# Changes to a minibinder against a GNAT family N-acetyltransferase

The target was a GNAT family N-acetyltransferase from Vibrionales.

Target sequence: MMEEYLELDMLTLESISKAAGFPIERDVYLASRAESIEQGLLFEYRRQDKLIGYVTLRDLGGGQWFVPMFVVHPNYRSKAAFLFLFRSIADQLKNNHSTVLVSNVLRLNELSVQFHKHLGFEVTRENHLGYEFTLDLTPEVKDKWSNFLGIQR

Starting binder sequence: MKEKFSVEKVEKLLDEGDGEGAQKYLVEIAKQNAKDPKKLRKAPVAIAKMIQDNFPGLVPGPYTEEELKEAFKEMKESPSFKRFVEEFEKVLKE

Co-folded model of the target and the binder:
């Protein structure tokens, strides 16, 4: 349901978005979610019908992919939730020829920062806001991903 | 009464550090001027992409007015903002 995604966005991103000068605008967020769903590029994690988190992907072309949204309910931020959502990303990238993944991570999201570092991402831009992480999907990196995420090599 | 899209108005709002005002203006322009209901959604999607491209990681806490103005100056001058303007104008003309 489209309203569920907006409710989770408001719960997790509202204060951060206001601080960045672009508070959540309902029409913009709903339209963006609908577009990701129509493209088959929104992947959610639920427990007993409750939306716990979701990710979206954007195809930049030429084998490059971007993660615009990686959202997890604050009461359910766990290794299990991150593993599930990263596994969804990995499955999509495996099913499409992919060579680079880009993700943006807030400095205060230490669990996400640790996951990105363990997955082999490198910081390619940094400011007082956060990090841009970039991952070259080499065979060595894909092997490391498979071991960490439990995906067969 | 339809208001015509003005890139200069968006740029002025960004110069003032008013990202909320800029976003609301763009949404309202899209609502007033999209001729094809199917394309009405494309304008808000373009807005979302511009925001995503220009905010790599957010940090909690209010930014000063000066910090927001500097960030928006960088956004306004970026290739992604120029592509957004072209895409948004195309959606409005169809």

All structures and binding outcomes below were predicted by computer, and none was measured.

## Step 1: Q23R + D53E + L58K + L68F

Predicted binding weakened with Q23R + D53E + L58K + L68F, so the starting design remained the current lead. Originally, Q23 hydrogen-bonded to the backbone of target P23, D53 formed a salt bridge with target R58, and both leucines lay against target A20. The variant could not be placed reliably, leaving the cause unresolved.

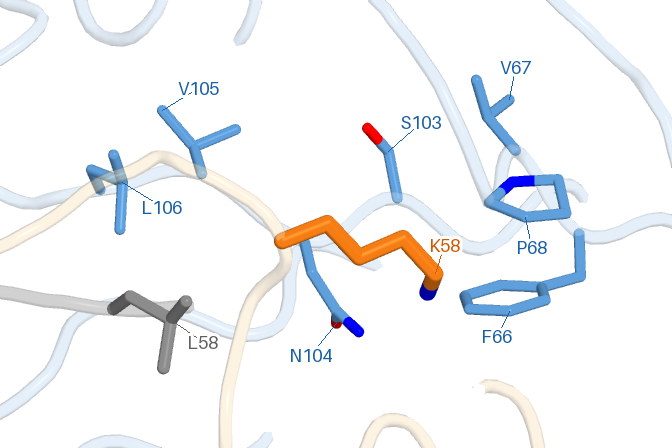
L58K overlaid on the earlier pose near target F66, P68 and N104, with the old side chain gray, the new one orange and target residues blue. Here and below, any dashes link polar atoms that lie close in one sampled model; the text follows the consensus of the predictions, so the two can differ.

## Step 2: I51Y + D53P + P56L + V59I

The model estimated that I51Y + D53P + P56L + V59I diminished binding, and the set was dropped. The replaced residues had contacted target F22, R58, N104 and L129, respectively. No dependable binding geometry emerged, although proline at 53 would remove a charge and might distort helix 3.

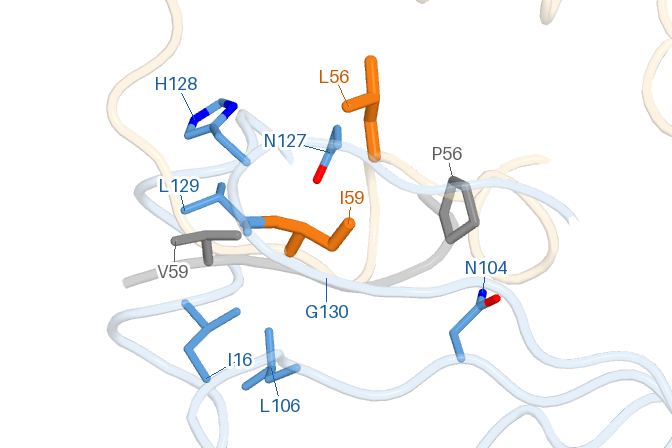
V59I and P56L near target I16, N104 and L129.

## Step 3: P44Y

P44Y was predicted to outperform the starting design by a wide margin and became the current lead. The tyrosine, in binder helix 3, kept proline's contacts with target V28 and A31 and also reached target D27. Its ring probably covered more of that target helix, and removing proline may have steadied the binder's own.

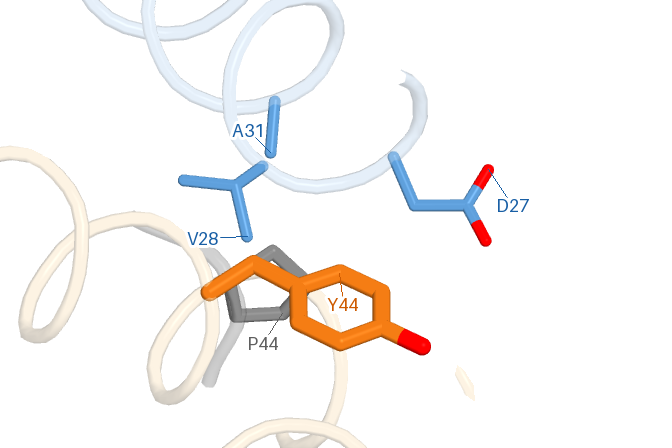
P44Y beside target D27, V28 and A31.

## Step 4: Y63Q

Y63Q came out about level with the current lead in predicted binding and was not kept. This loop position lost its contact with target A19, and binder P60 left target I16, suggesting that neither contact mattered much.

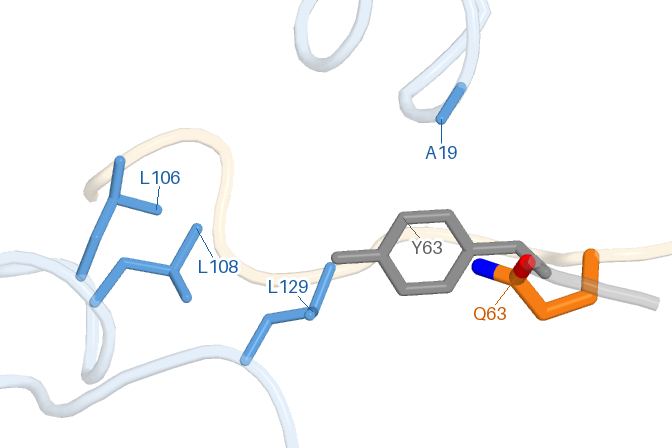
Y63Q near target A19, L108 and L129.

## Step 5: G57N + P60L + Y63Q

G57N + P60L + Y63Q was expected to improve binding, and all three changes were carried forward. In a shifted pose, N57 hydrogen-bonded to target R125. Whereas P60 had touched target I16, L60 lay across target G130, Y131 and E132 and made a backbone hydrogen bond to target N127. Q63 only grazed the target. Since Y63Q alone had been neutral, the gain plausibly came from positions 57 and 60 engaging the target's strands, though neither was isolated.

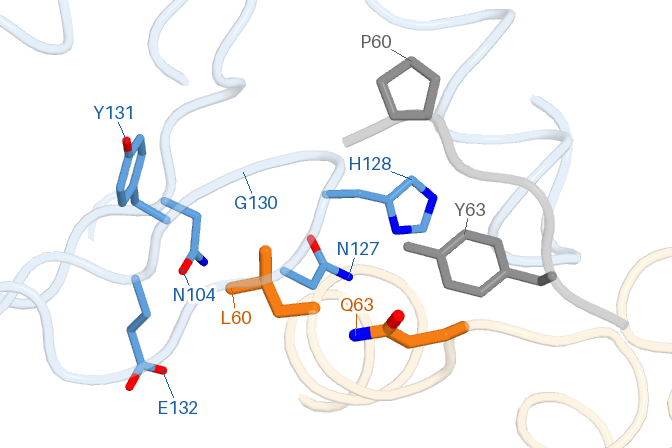
P60L and Y63Q near target N127, H128 and Y131, with the old binder overlaid on the new pose.

## Step 6: D53N

Computed binding remained comparable after D53N, and D53 was retained. A hydrogen bond replaced the salt bridge to target R58, so a neutral polar partner appeared sufficient here.

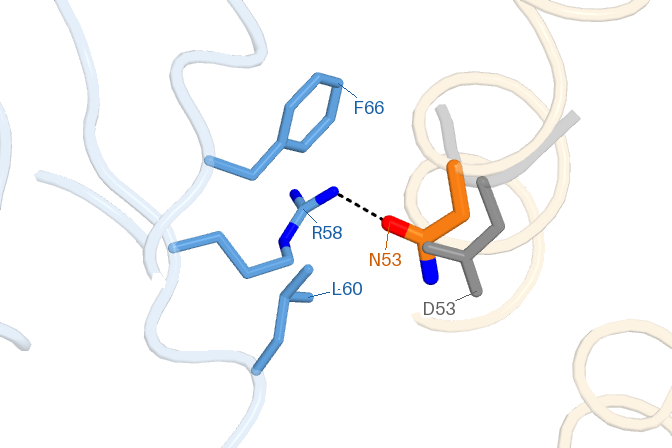
D53N beside target R58, L60 and F66.

## Step 7: Q63N

Q63N left predicted binding essentially unchanged and was not adopted. Both amides only brushed target N127 and H128. New backbone hydrogen bonds from binder P56 and P62 to target R125 and N127 brought no evident benefit.

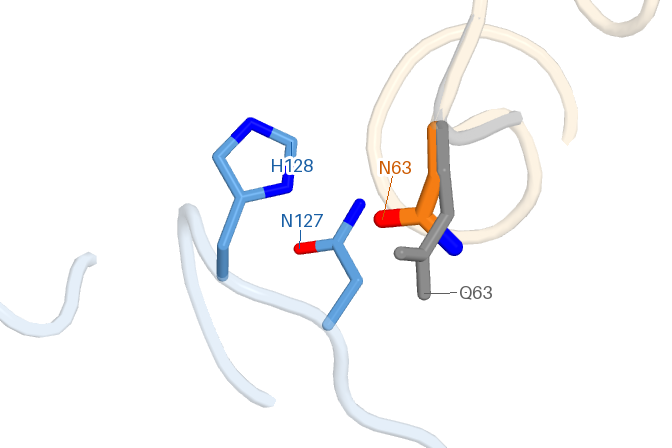
Q63N beside target N127 and H128.

## Step 8: L14W

By the model's estimate, L14W reduced binding, so L14 stayed. Like leucine, tryptophan scarcely reached target F22 from helix 1. Contacts elsewhere disappeared, including the salt bridge from binder K31 to target D27, perhaps because the bulky indole disturbed neighboring packing.

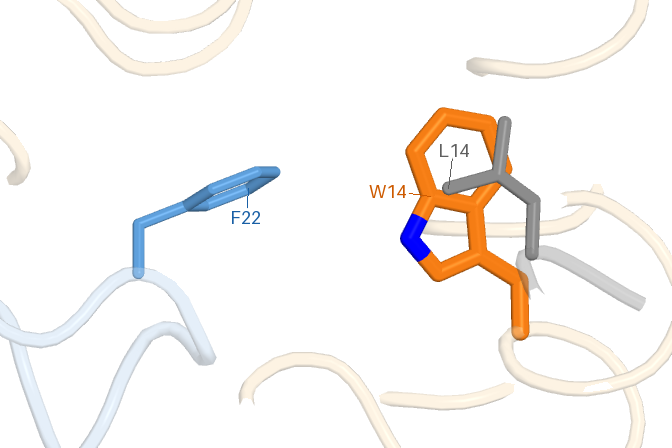
L14W beside target F22.

## Step 9: Q23K + R41K + I47L + P56A

Against Q23K + R41K + I47L + P56A, the current lead was predicted to be much the better binder and was retained. K23 preserved the hydrogen bond to target P23, and L47 still met target V28. However, K41 lacked arginine's salt bridges to target E35 and E38, and A56 lost proline's contact with target N104. No single change could be blamed.

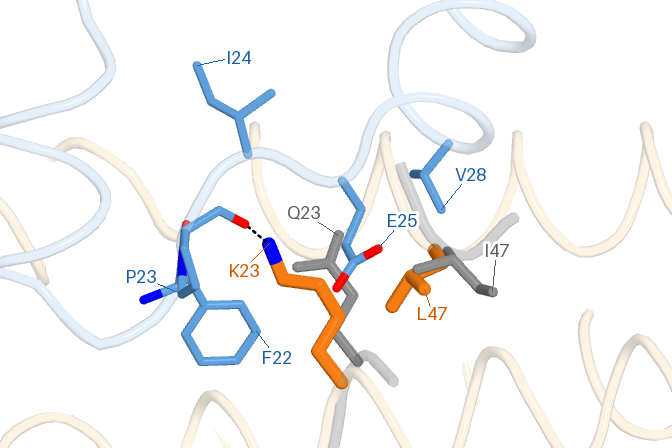
Q23K and I47L near target F22, P23, E25 and V28.

## Step 10: R41F + L58I + L60P

R41F + L58I + L60P fell behind the current lead in modelled binding and was discarded. F41 rested on target A31, A34 and E35 but could not form salt bridges, while I58 kept target F22 and lost A20. P60 gave up leucine's strand contacts, a plausible contributor to the decline.

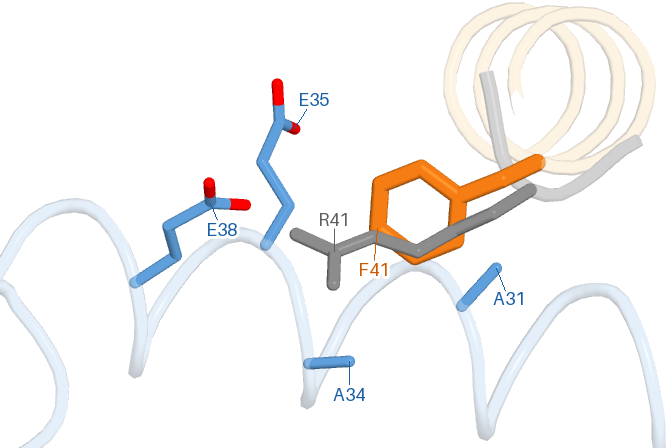
R41F beside target A31, A34, E35 and E38.

## Step 11: R41F + N57F + L58I + L60P

R41F + N57F + L58I + L60P was expected to compromise binding and was set aside. The pose shifted, and F57 touched target N104 in place of asparagine's hydrogen bond to target R125. I58 made a backbone hydrogen bond to target N127, but the R41 salt bridges and L60 packing were again missing. Adding N57F thus did not rescue the previous set.

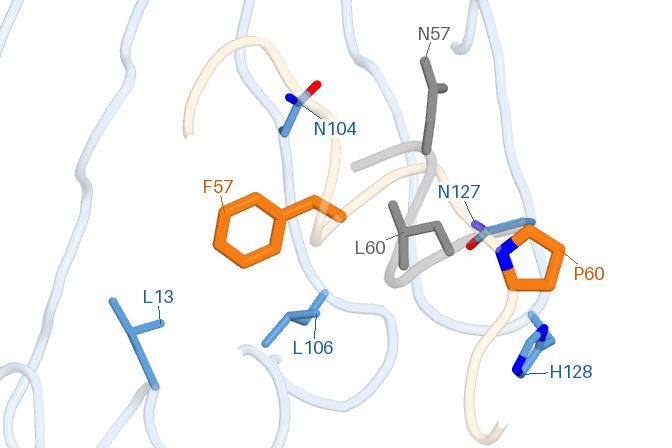
L60P and N57F near target N104, N127 and H128, with the old binder overlaid on the new pose.

## Step 12: R41L + Y44R + A48Q + L58A

Predicted binding deteriorated sharply after R41L + Y44R + A48Q + L58A, and none was kept. R44 formed salt bridges with target E25 and D27 but lost tyrosine's contact with target A31. The binder shifted, and its E20 and Q23 lost their hydrogen bonds to the backbone of target G21 and P23. The new charge pairs apparently could not offset these losses.

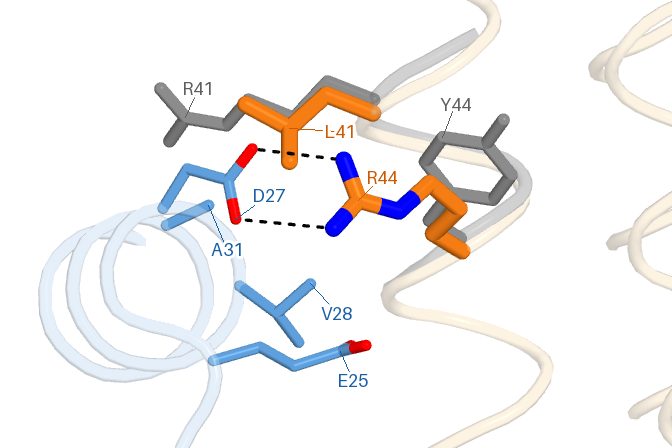
R41L and Y44R near target E25, D27, V28 and A31, with the old binder overlaid on the new pose.

## Step 13: Y44W

With Y44W, computed binding was about the same, and Y44 stayed. Tryptophan covered target D27 and A31, while binder Q23 picked up target V28. Either large aromatic seemed to suit this helical surface.

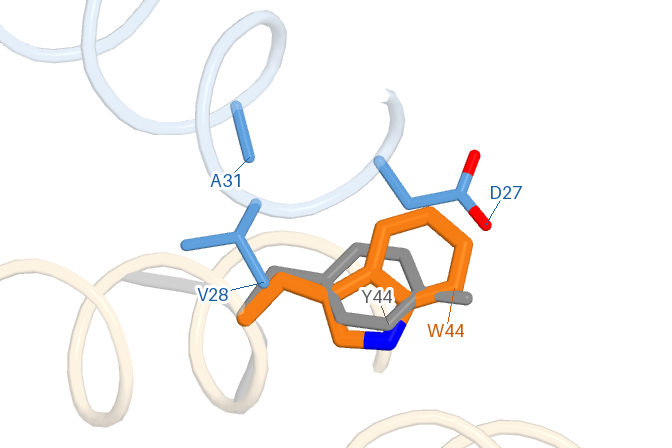
Y44W beside target D27, V28 and A31.

## Step 14: K49S + L60D + F72Y

The model indicated that K49S + L60D + F72Y lowered binding, and the set was rejected. S49 and Y72 added hydrogen bonds to target R58 and the backbone of target A20, respectively. D60, however, lost leucine's strand contacts. A short, charged side chain probably fitted poorly on a patch that included the acidic target E132.

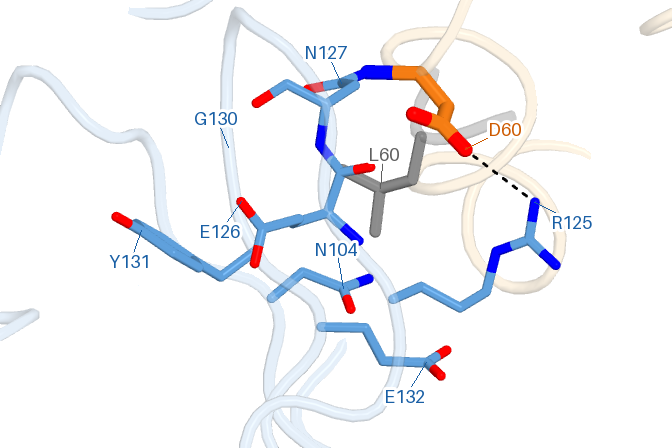
L60D near target N127, G130, Y131 and E132.

## Step 15: L14F + R41K + Q52E + F55M

L14F + R41K + Q52E + F55M was predicted to outperform the current lead and replaced it. F14 settled against target F22, which leucine had hardly reached. E52 kept glutamine's hydrogen bond to target S32 and formed salt bridges with target R33 and R58, matching their positive charge. Meanwhile, K41 lost arginine's salt bridges, and M55 lost phenylalanine's packing against target I16, S17 and A20. The gains at 14 and 52 may have outweighed these losses, but neither change was tried alone.

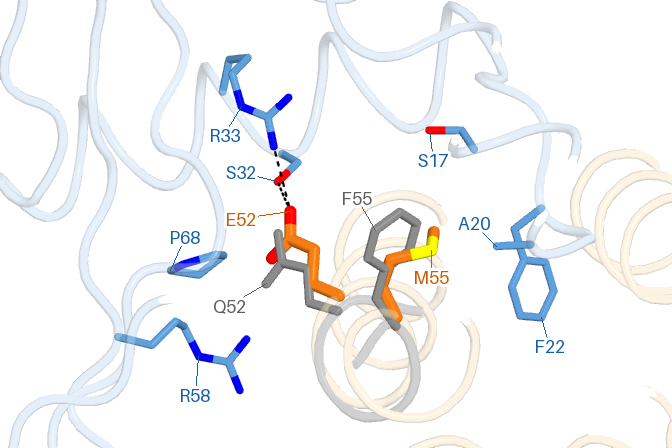
Q52E and F55M near target A20, S32, R33 and R58.

## Step 16: Y44V + A48M + M50F + F72L

Y44V + A48M + M50F + F72L came out far behind the current lead in predicted binding and was dropped. V44 no longer reached target D27, and L72 kept target F22 but lost A20 and G21. M48 gained packing against target V28, Y29 and S32, whereas F50 made no lasting contact. Shrinking two aromatics may have been costly, as may crowding at 48.

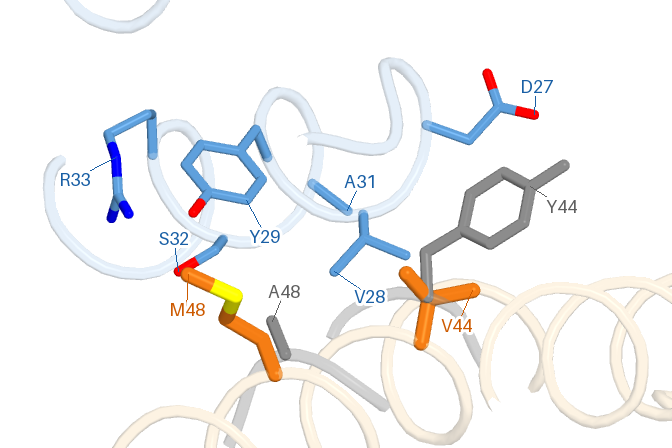
Y44V and A48M near target D27, V28, Y29 and S32.

## Step 17: E20D + K24Q + P56F + L60Y

E20D + K24Q + P56F + L60Y was expected to impair binding and was not adopted. D20 preserved the contacts with target G21 and P23, and position 24 stayed off the interface. F56 spread onto target R125, Y131 and E132, previously covered by binder L60, while Y60 lay against target L106, N127 and L129. The two rings may have competed for space, but the contacts did not clearly explain the result.

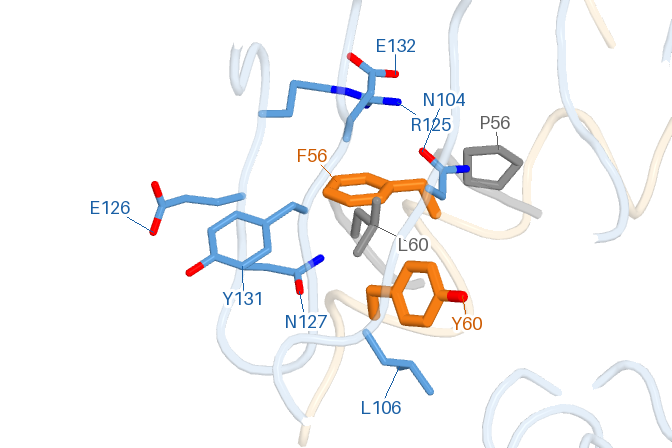
L60Y and P56F near target N104, R125, N127 and Y131.

## Final design: L14F + R41K + P44Y + Q52E + F55M + G57N + P60L + Y63Q

The best design combined steps 3, 5 and 15. Its interface was modelled with confidence, and its predicted binding was far better than at the start.

Final binder sequence: MKEKFSVEKVEKLFDEGDGEGAQKYLVEIAKQNAKDPKKLKKAYVAIAKMIEDNMPNLVLGPQTEEELKEAFKEMKESPSFKRFVEEFEKVLKE

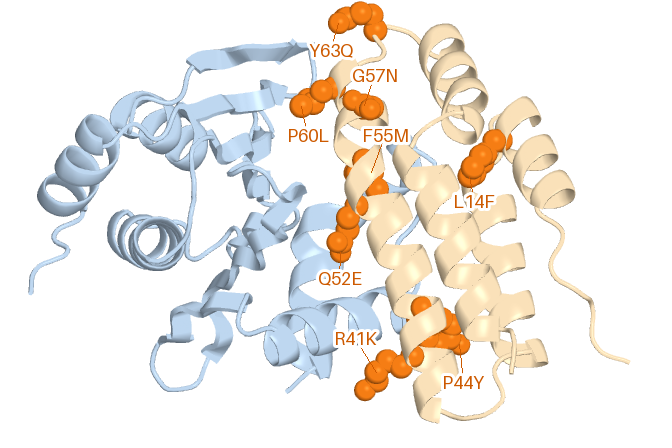
The final complex, with the target pale blue, the binder pale orange and side chains that differ from the start as orange spheres.

## What the predictions favored

The clearest preference was for a large aromatic, tyrosine or tryptophan, at binder position 44, against the target helix bearing D27, V28 and A31. Grouped changes also supported leucine at 60 and asparagine at 57 on the target's strands, glutamate at 52 near target R33 and R58, and phenylalanine at 14. In the final model, binder F14, I51, L58, F72 and M75 formed a hydrophobic cluster around target F22, while binder E20 and Q23 hydrogen-bonded to the adjacent target backbone.

Binder positions 53 and 63 tolerated neutral amides, and the R41 salt bridges appeared dispensable. The predictions disfavored proline at 44 and tryptophan at 14. They also went against every set that replaced L60 or put valine or arginine at 44, even when new contacts formed elsewhere.